Shaping a minibinder against a Brix domain-containing protein

A phenylalanine on a short strand is the landmark of this site on a Brix domain-containing protein from a Micrarchaeota archaeon. A tyrosine follows it, and lysines and arginines line the neighbouring helix and loops. The binder is a helical protein of 93 residues. All structures and binding changes described here come from computation, and none is measured in the lab.

Target sequence: MITTSRYPSAKTRELAKRIAGKLRTFYVARGKKTIDGIAGHARKKGESEIIVIEEKDGIPEFASAIEVSETGKWKWARRTPVSEYAV

Starting binder: DEEEVESAIDNIEILGGMYELWEKEGKSKKEKAKGIKEFLKTLLDIDAKVLIKNEKEIVKTIKKIVKLKKKGDDKKAYKVAKKLLKFLRKLNQ

The two are predicted to dock like this:
Amino acid sequence: MITTSRYPSAKTRELAKRIAGKLRTFYVARGKKTIDGIAGHARKKGESEIIVIEEKDGIPEFASAIEVSETGKWKWARRTPVSEYAV
Amino acid sequence: DEEEVESAIDNIEILGGMYELWEKEGKSKKEKAKGIKEFLKTLLDIDAKVLIKNEKEIVKTIKKIVKLKKKGDDKKAYKVAKKLLKFLRKLNQ
Repeated sequence: MITTSRYPSAKTRELAKRIAGKLRTFYVARGKKTIDGIAGHARKKGESEIIVIEEKDGIPEFASAIEVSETGKWKWARRTPVSEYAV
Repeated sequence: DEEEVESAIDNIEILGGMYELWEKEGKSKKEKAKGIKEFLKTLLDIDAKVLIKNEKEIVKTIKKIVKLKKKGDDKKAYKVAKKLLKFLRKLNQ
């Protein structure tokens, strides 16, 4: 499952969508959702990982992974440059 | 709500991108149709029978979205994706 930080630029949203396509997973618009809300959405779809595409000054730079348990508990796992997704 | 509808439309367009990747990977027509149905079933929580019955129209529409995106007609591609969402939701009742 791929989403973004809040208030993403168009560039960040489009990159998140391309990453979702490459990884054959779902894109979820961030909107006003909390991480708890997004983790609940991931659990409903049977997803164990959320990738949050983060930006600096409107430019996507990092992908932060969230691990989601079967109970819907979540934790931050790793943070990598978006370049690792080669999109 | 409106954000969920927009997300669903976005994911239908993303499925177009997946279709292109499956073509580049040399997937068969049968494999691509299966991938489309499986993705839509999970996305929309839709009855598999509805997807099987309408497979030909669904695949045709995904191909149309891909073609429009390749032409840079993003506005029309979005409208076609939105129409597919409405069609499938109506059939799923």

The binder's first helix runs along the target's K17, A20, G21 and R24 and meets the strand at F26 and Y27. From its second helix, F39, T42 and L43 gather around the target's F26. Every swap is made in the binder, on the current lead, which at first is the starting design.

In trial 1, the predicted affinity conferred by E31K about equals that of the current lead. Neither side chain holds a steady contact with the target, which probably explains why reversing this charge in the second helix matters so little. The swap is not kept.

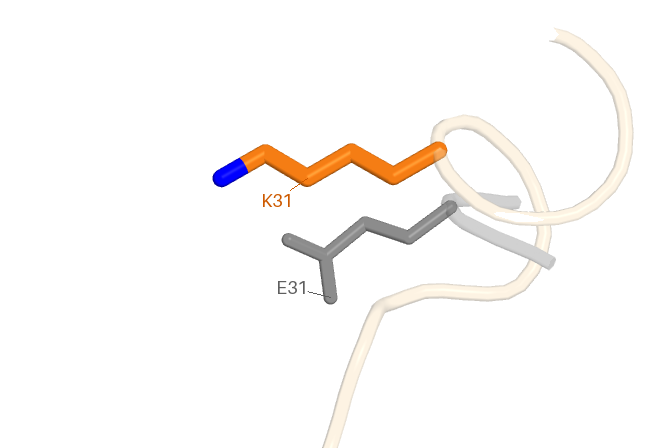
E31K, with no target residue near enough to draw; close-ups show the old side chain in gray, the new in orange and target residues in blue. Each close-up shows one of several predicted models, with close polar atoms joined by dashes; the description keeps to bonds found in a majority of the models.

In trial 2, S7Q makes predicted binding essentially no different. Glutamine preserves serine's hydrogen bond to the backbone of the target's A29 and also lies against V28. However, the binder's D10 and N11 stop packing against the target's Y27, so gain and loss may cancel. Serine stays.

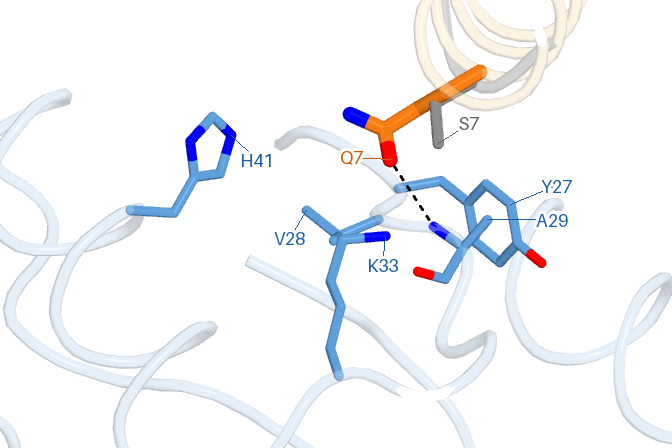
S7Q beside the target's Y27, V28, A29, K33 and H41.

Trial 3, E25Y+F39A, gives a much worse predicted binder. In the lead, E25 forms a salt bridge with the target's R24, and F39 rests on the target's F26. The variant cannot be placed reliably. Losing either the charge or the aromatic ring could be responsible, and both swaps are dropped.

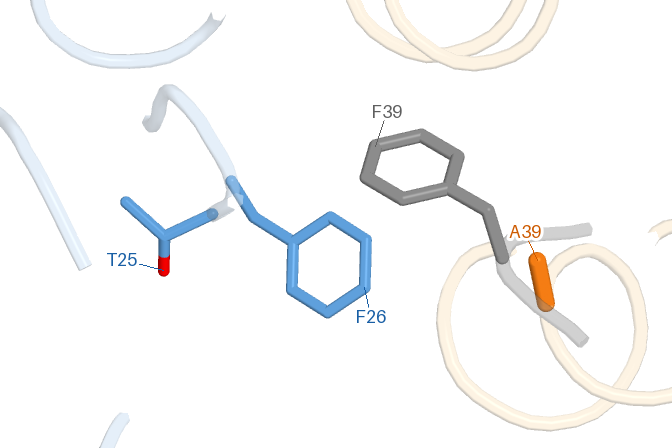
F39A near the target's T25 and F26.

In trial 4, the computed affinity conferred by W22F+E25D trails far behind that of the current lead. Phenylalanine grazes the target's R24 just as tryptophan does, and the shorter aspartate retains the salt bridge to it. The contacts do not explain the decline, and the pair is discarded.

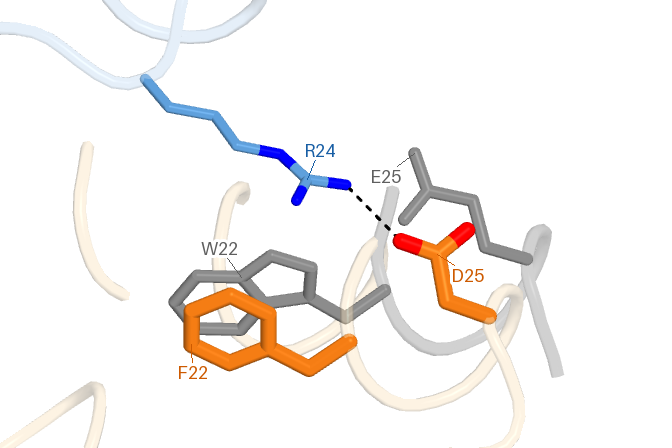
W22F+E25D beside the target's R24.

In trial 5, S7K+L21F makes predicted binding much weaker. The lead's S7 bonds to the backbone of the target's A29 and its L21 leans on the target's R24, but no dependable arrangement emerges for the variant. Lysine may be repelled by the target's nearby K33, although the two swaps cannot be separated here. Neither is kept.

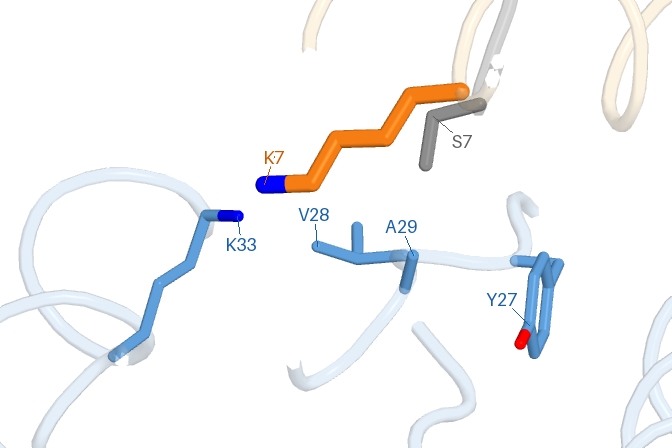
S7K laid onto the earlier design's pose, with the target's Y27, V28, A29 and K33.

Trial 6, M18Q, gives a worse predicted binder. Methionine, in the first helix, covers the target's G21 and R24, whereas glutamine reaches only R24. Glycine leaves a helix surface exposed, and a flexible nonpolar side chain probably covers that spot better than an amide does. Methionine stays.

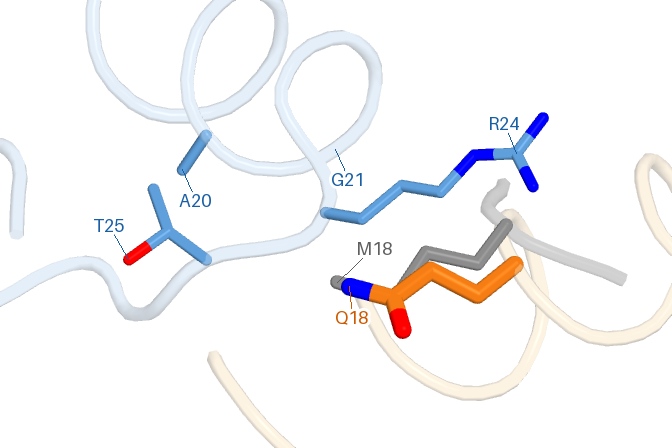
M18Q with the target's A20, G21, R24 and T25.

In trial 7, the predicted affinity conferred by N11L+I14R falls far below that of the current lead. N11 lies against the target's F26 and Y27 and hydrogen bonds to the Y27 backbone, while I14 fits against the target's K17, A20 and Y27. The variant's placement is uncertain. Leucine cannot supply that hydrogen bond, and arginine brings bulk and charge to a nonpolar contact, so either could hurt. Both are rejected.

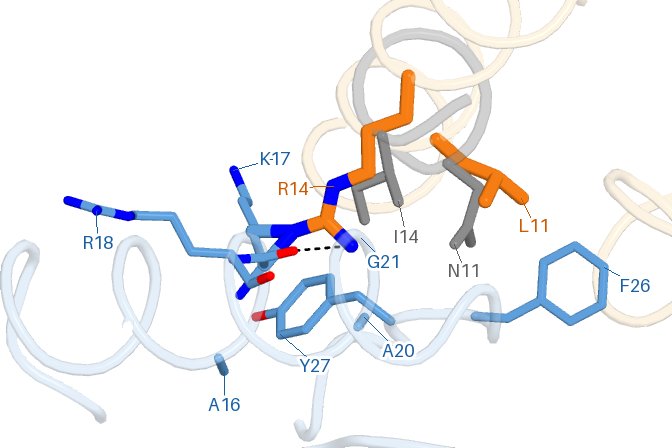
N11L+I14R among the target's K17, A20, G21, F26 and Y27.

In trial 8, N11D+L43Q makes modelled binding much weaker, with no trustworthy complex. Aspartate lacks the amide hydrogens with which N11 can bond to the target's strand. Glutamine puts a polar group where L43 packs against the target's F26. Either is a plausible cause, and the lead stands.

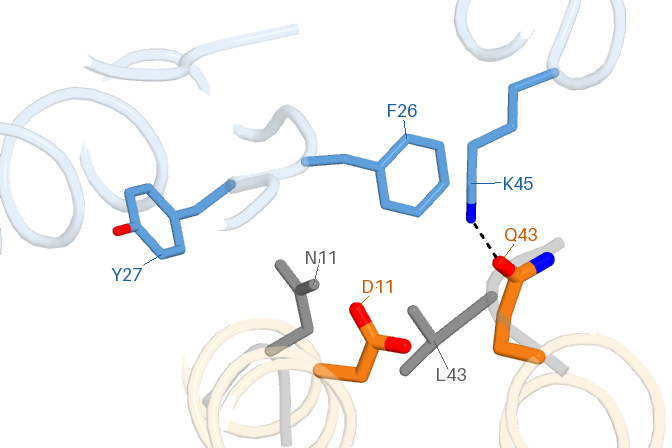
N11D+L43Q near the target's F26, Y27 and K45.

Trial 9, F39W+T42Y, gives a much worse predicted binder. Both original residues touch the target's F26. Tryptophan extends to its R24 and T25, tyrosine adds packing on its K45 and hydrogen bonds to E47 and the K45 backbone, and the binder's D45 pairs with that lysine. These contacts leave the result unexplained, showing that a richer interface need not be favored. The pair is dropped.

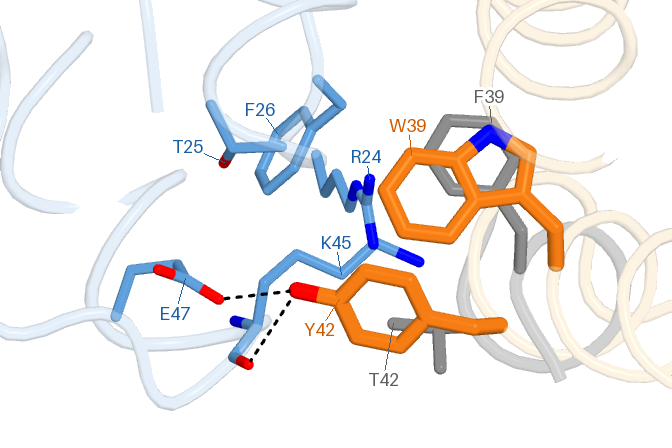
F39W+T42Y with the target's R24, T25, F26, K45 and E47.

In trial 10, the expected affinity conferred by I14K+L21K trails that of the current lead by a wide margin. The original side chains lie against the target's K17, A20, Y27 and R24, and the variant finds no convincing position. Adding lysines opposite an already positive surface probably causes repulsion. Neither is retained.

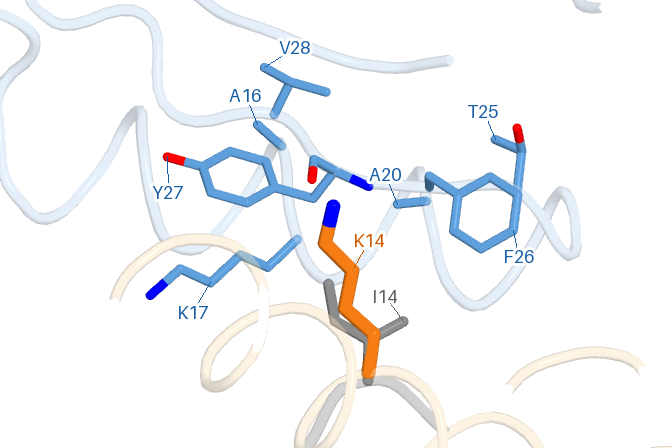
I14K laid onto the earlier design's pose, near the target's K17, A20, F26 and Y27.

In trial 11, S7T makes predicted binding stronger. Threonine gives up serine's hydrogen bond to the target's A29 and only brushes Y27, V28 and A29, while the binder's D10 loses its packing on Y27. The contacts offer no reason for the gain, but they suggest that this hydrogen bond is dispensable. The variant becomes the current lead.

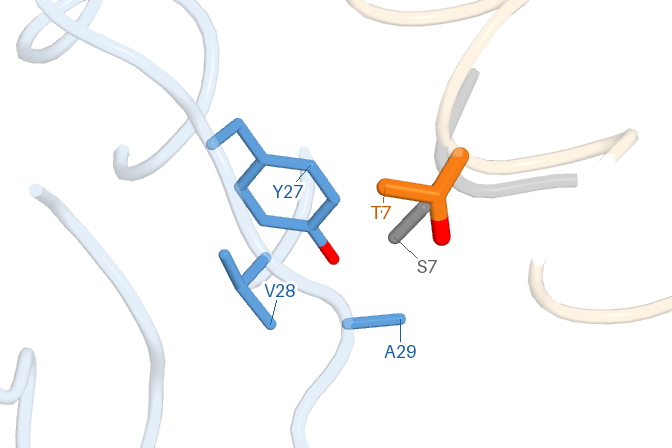
S7T beside the target's Y27, V28 and A29.

Trial 12, I14V+W22L, gives a better predicted binder. Valine keeps isoleucine's contacts with the target's K17 and A20 but not Y27, and leucine, like tryptophan, hardly reaches the target's R24. The binder's D10 regains Y27, its N11 packs on F26, and its E13 pairs with K17. Its E25 loses the bridge to R24, and its T42 a backbone bond to K45. Smaller side chains may let the helix settle differently, though neither swap can be credited alone. Both are carried forward.

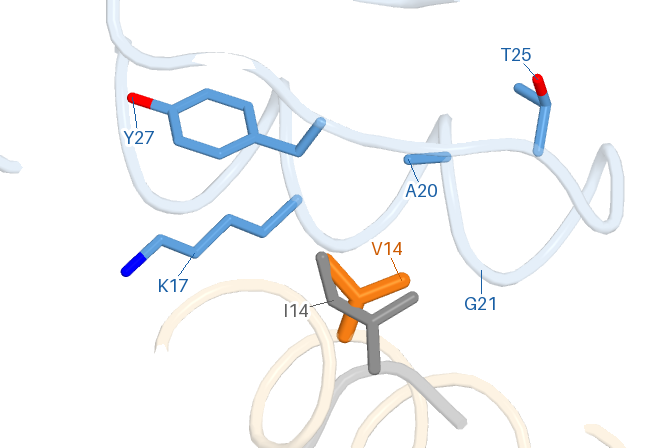
I14V with the target's K17, A20, G21, T25 and Y27.

In trial 13, the predicted affinity conferred by D10H+L21Y is far below that of the current lead. D10 packs on the target's K17 and Y27 and forms a salt bridge with K17, while L21 now rests on the target's K22. The variant has no reliable pose. Losing the acid is one likely cost, though tyrosine may contribute, and both are set aside.

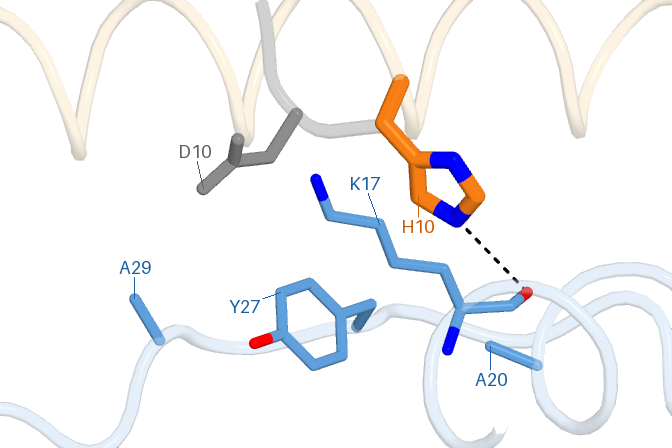
D10H near the target's K17, A20, Y27 and A29.

In trial 14, V14E+K69R makes computed binding much weaker. The binder's V14 sits on the target's K17 and A20, and K69, in the third helix, pairs with the target's E14. The variant's position is unresolved. Arginine preserves the charge, so suspicion falls on glutamate: every charged residue tried at binder position 14 accompanies a large decline, though always with a second swap. The lead is unchanged.

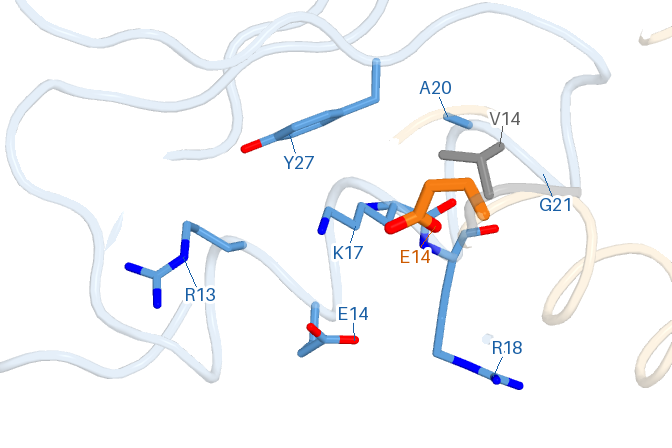
V14E laid onto the earlier design's pose, near the target's E14, K17, A20 and Y27.

Trial 15, T7E+L21F, gives a better predicted binder. Where threonine skims the target's Y27, glutamate hydrogen bonds to H41 and forms a salt bridge with K45. Phenylalanine extends leucine's contact with the target's K22 to R18 and V87. The binder's E25 recovers its bridge to the target's R24, although the binder's K27 also approaches that like charge. L21F appears in trial 5 too, so charge at position 7 may distinguish the outcomes, but positions 14 and 22 also differ. This variant becomes the current lead.

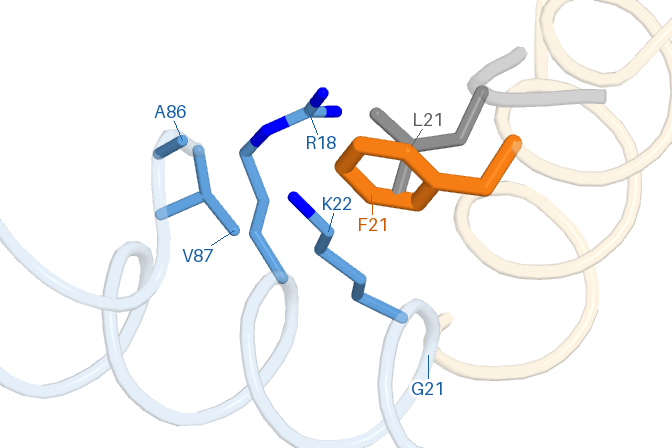
L21F among the target's R18, G21, K22, A86 and V87.

In trial 16, the predicted affinity conferred by E7Y+K24Q roughly equals that of the current lead. Tyrosine trades glutamate's polar bonds for packing on the target's V28 and K45, and glutamine removes a positive charge near the target's R18. The binder's F21 gains the target's G21, while its F39 loses T25. These effects may balance, and the swaps are not adopted.

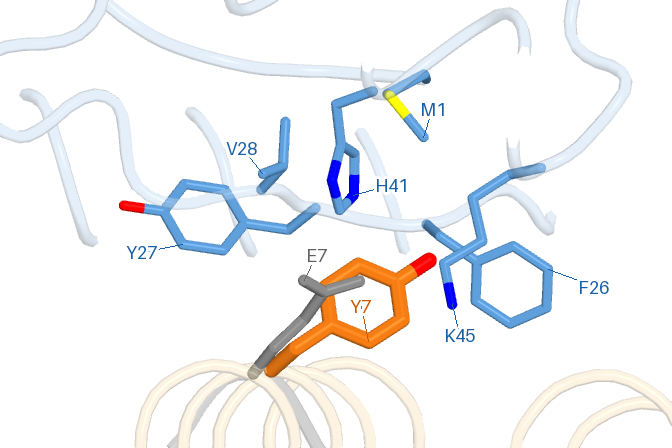
E7Y near the target's V28, H41 and K45.

In trial 17, N11S+K27R makes predicted binding much weaker. Serine loses both asparagine's packing on the target's F26 and its bond to the Y27 backbone. Arginine, in a binder loop, makes no steady contact, whereas lysine lies near the target's R24. The binder's F21 also slips off the target's R18 and V87. The lost strand contact seems the likelier cause, and both swaps are dropped.

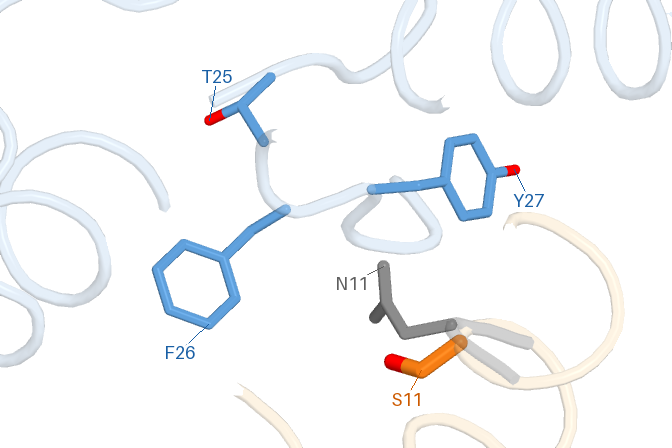
N11S beside the target's T25, F26 and Y27.

Trial 18, F21R+F39Y, gives a much worse predicted binder. Arginine retains only the target's K22 from phenylalanine's contacts, and the binder's E20 loses its bridge to the target's R18. Tyrosine keeps the target's T25 and F26, adding R24 and a hydrogen bond to the T25 backbone. A positive charge among basic residues may be the problem, although both larger rings tried at position 39 also accompany declines. Neither swap is kept.

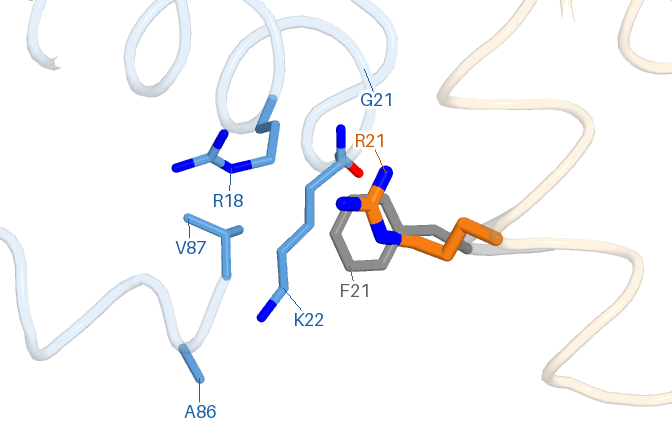
F21R with the target's R18, G21, K22, A86 and V87.

The best design is that of trial 15, which differs from the start by S7E+I14V+L21F+W22L. Its modelled interface is confident, and it is predicted to bind far better than the starting design.

Final binder: DEEEVEEAIDNIEVLGGMYEFLEKEGKSKKEKAKGIKEFLKTLLDIDAKVLIKNEKEIVKTIKKIVKLKKKGDDKKAYKVAKKLLKFLRKLNQ

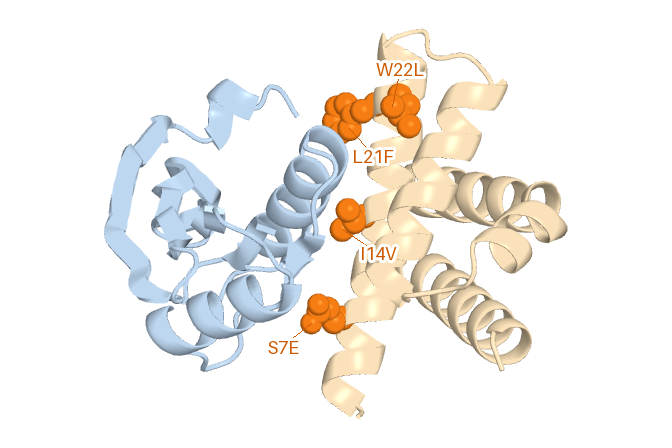
The final complex, with the target in pale blue, the binder in pale orange and side chains changed from the start as orange spheres.

The predictions favor a binder that surrounds the target's F26 with F39, T42 and L43 and bonds to the adjacent strand through an asparagine at position 11. Along the target's helix, they favor a small nonpolar residue at binder position 14, methionine at 18 over the target's G21, and a hydrophobic residue at 21, phenylalanine in the best design. Acids at binder positions 3, 10, 13, 20 and 25 complement the target's K33, K17, R18 and R24. Position 7 is more tolerant, with glutamate able to reach the target's H41 and K45.

The changes to avoid, inferred mostly from paired swaps, are any charge at binder position 14, positive charge at 7 or 21, replacement of N11 or D10, and shrinking or enlarging the residues around the target's F26.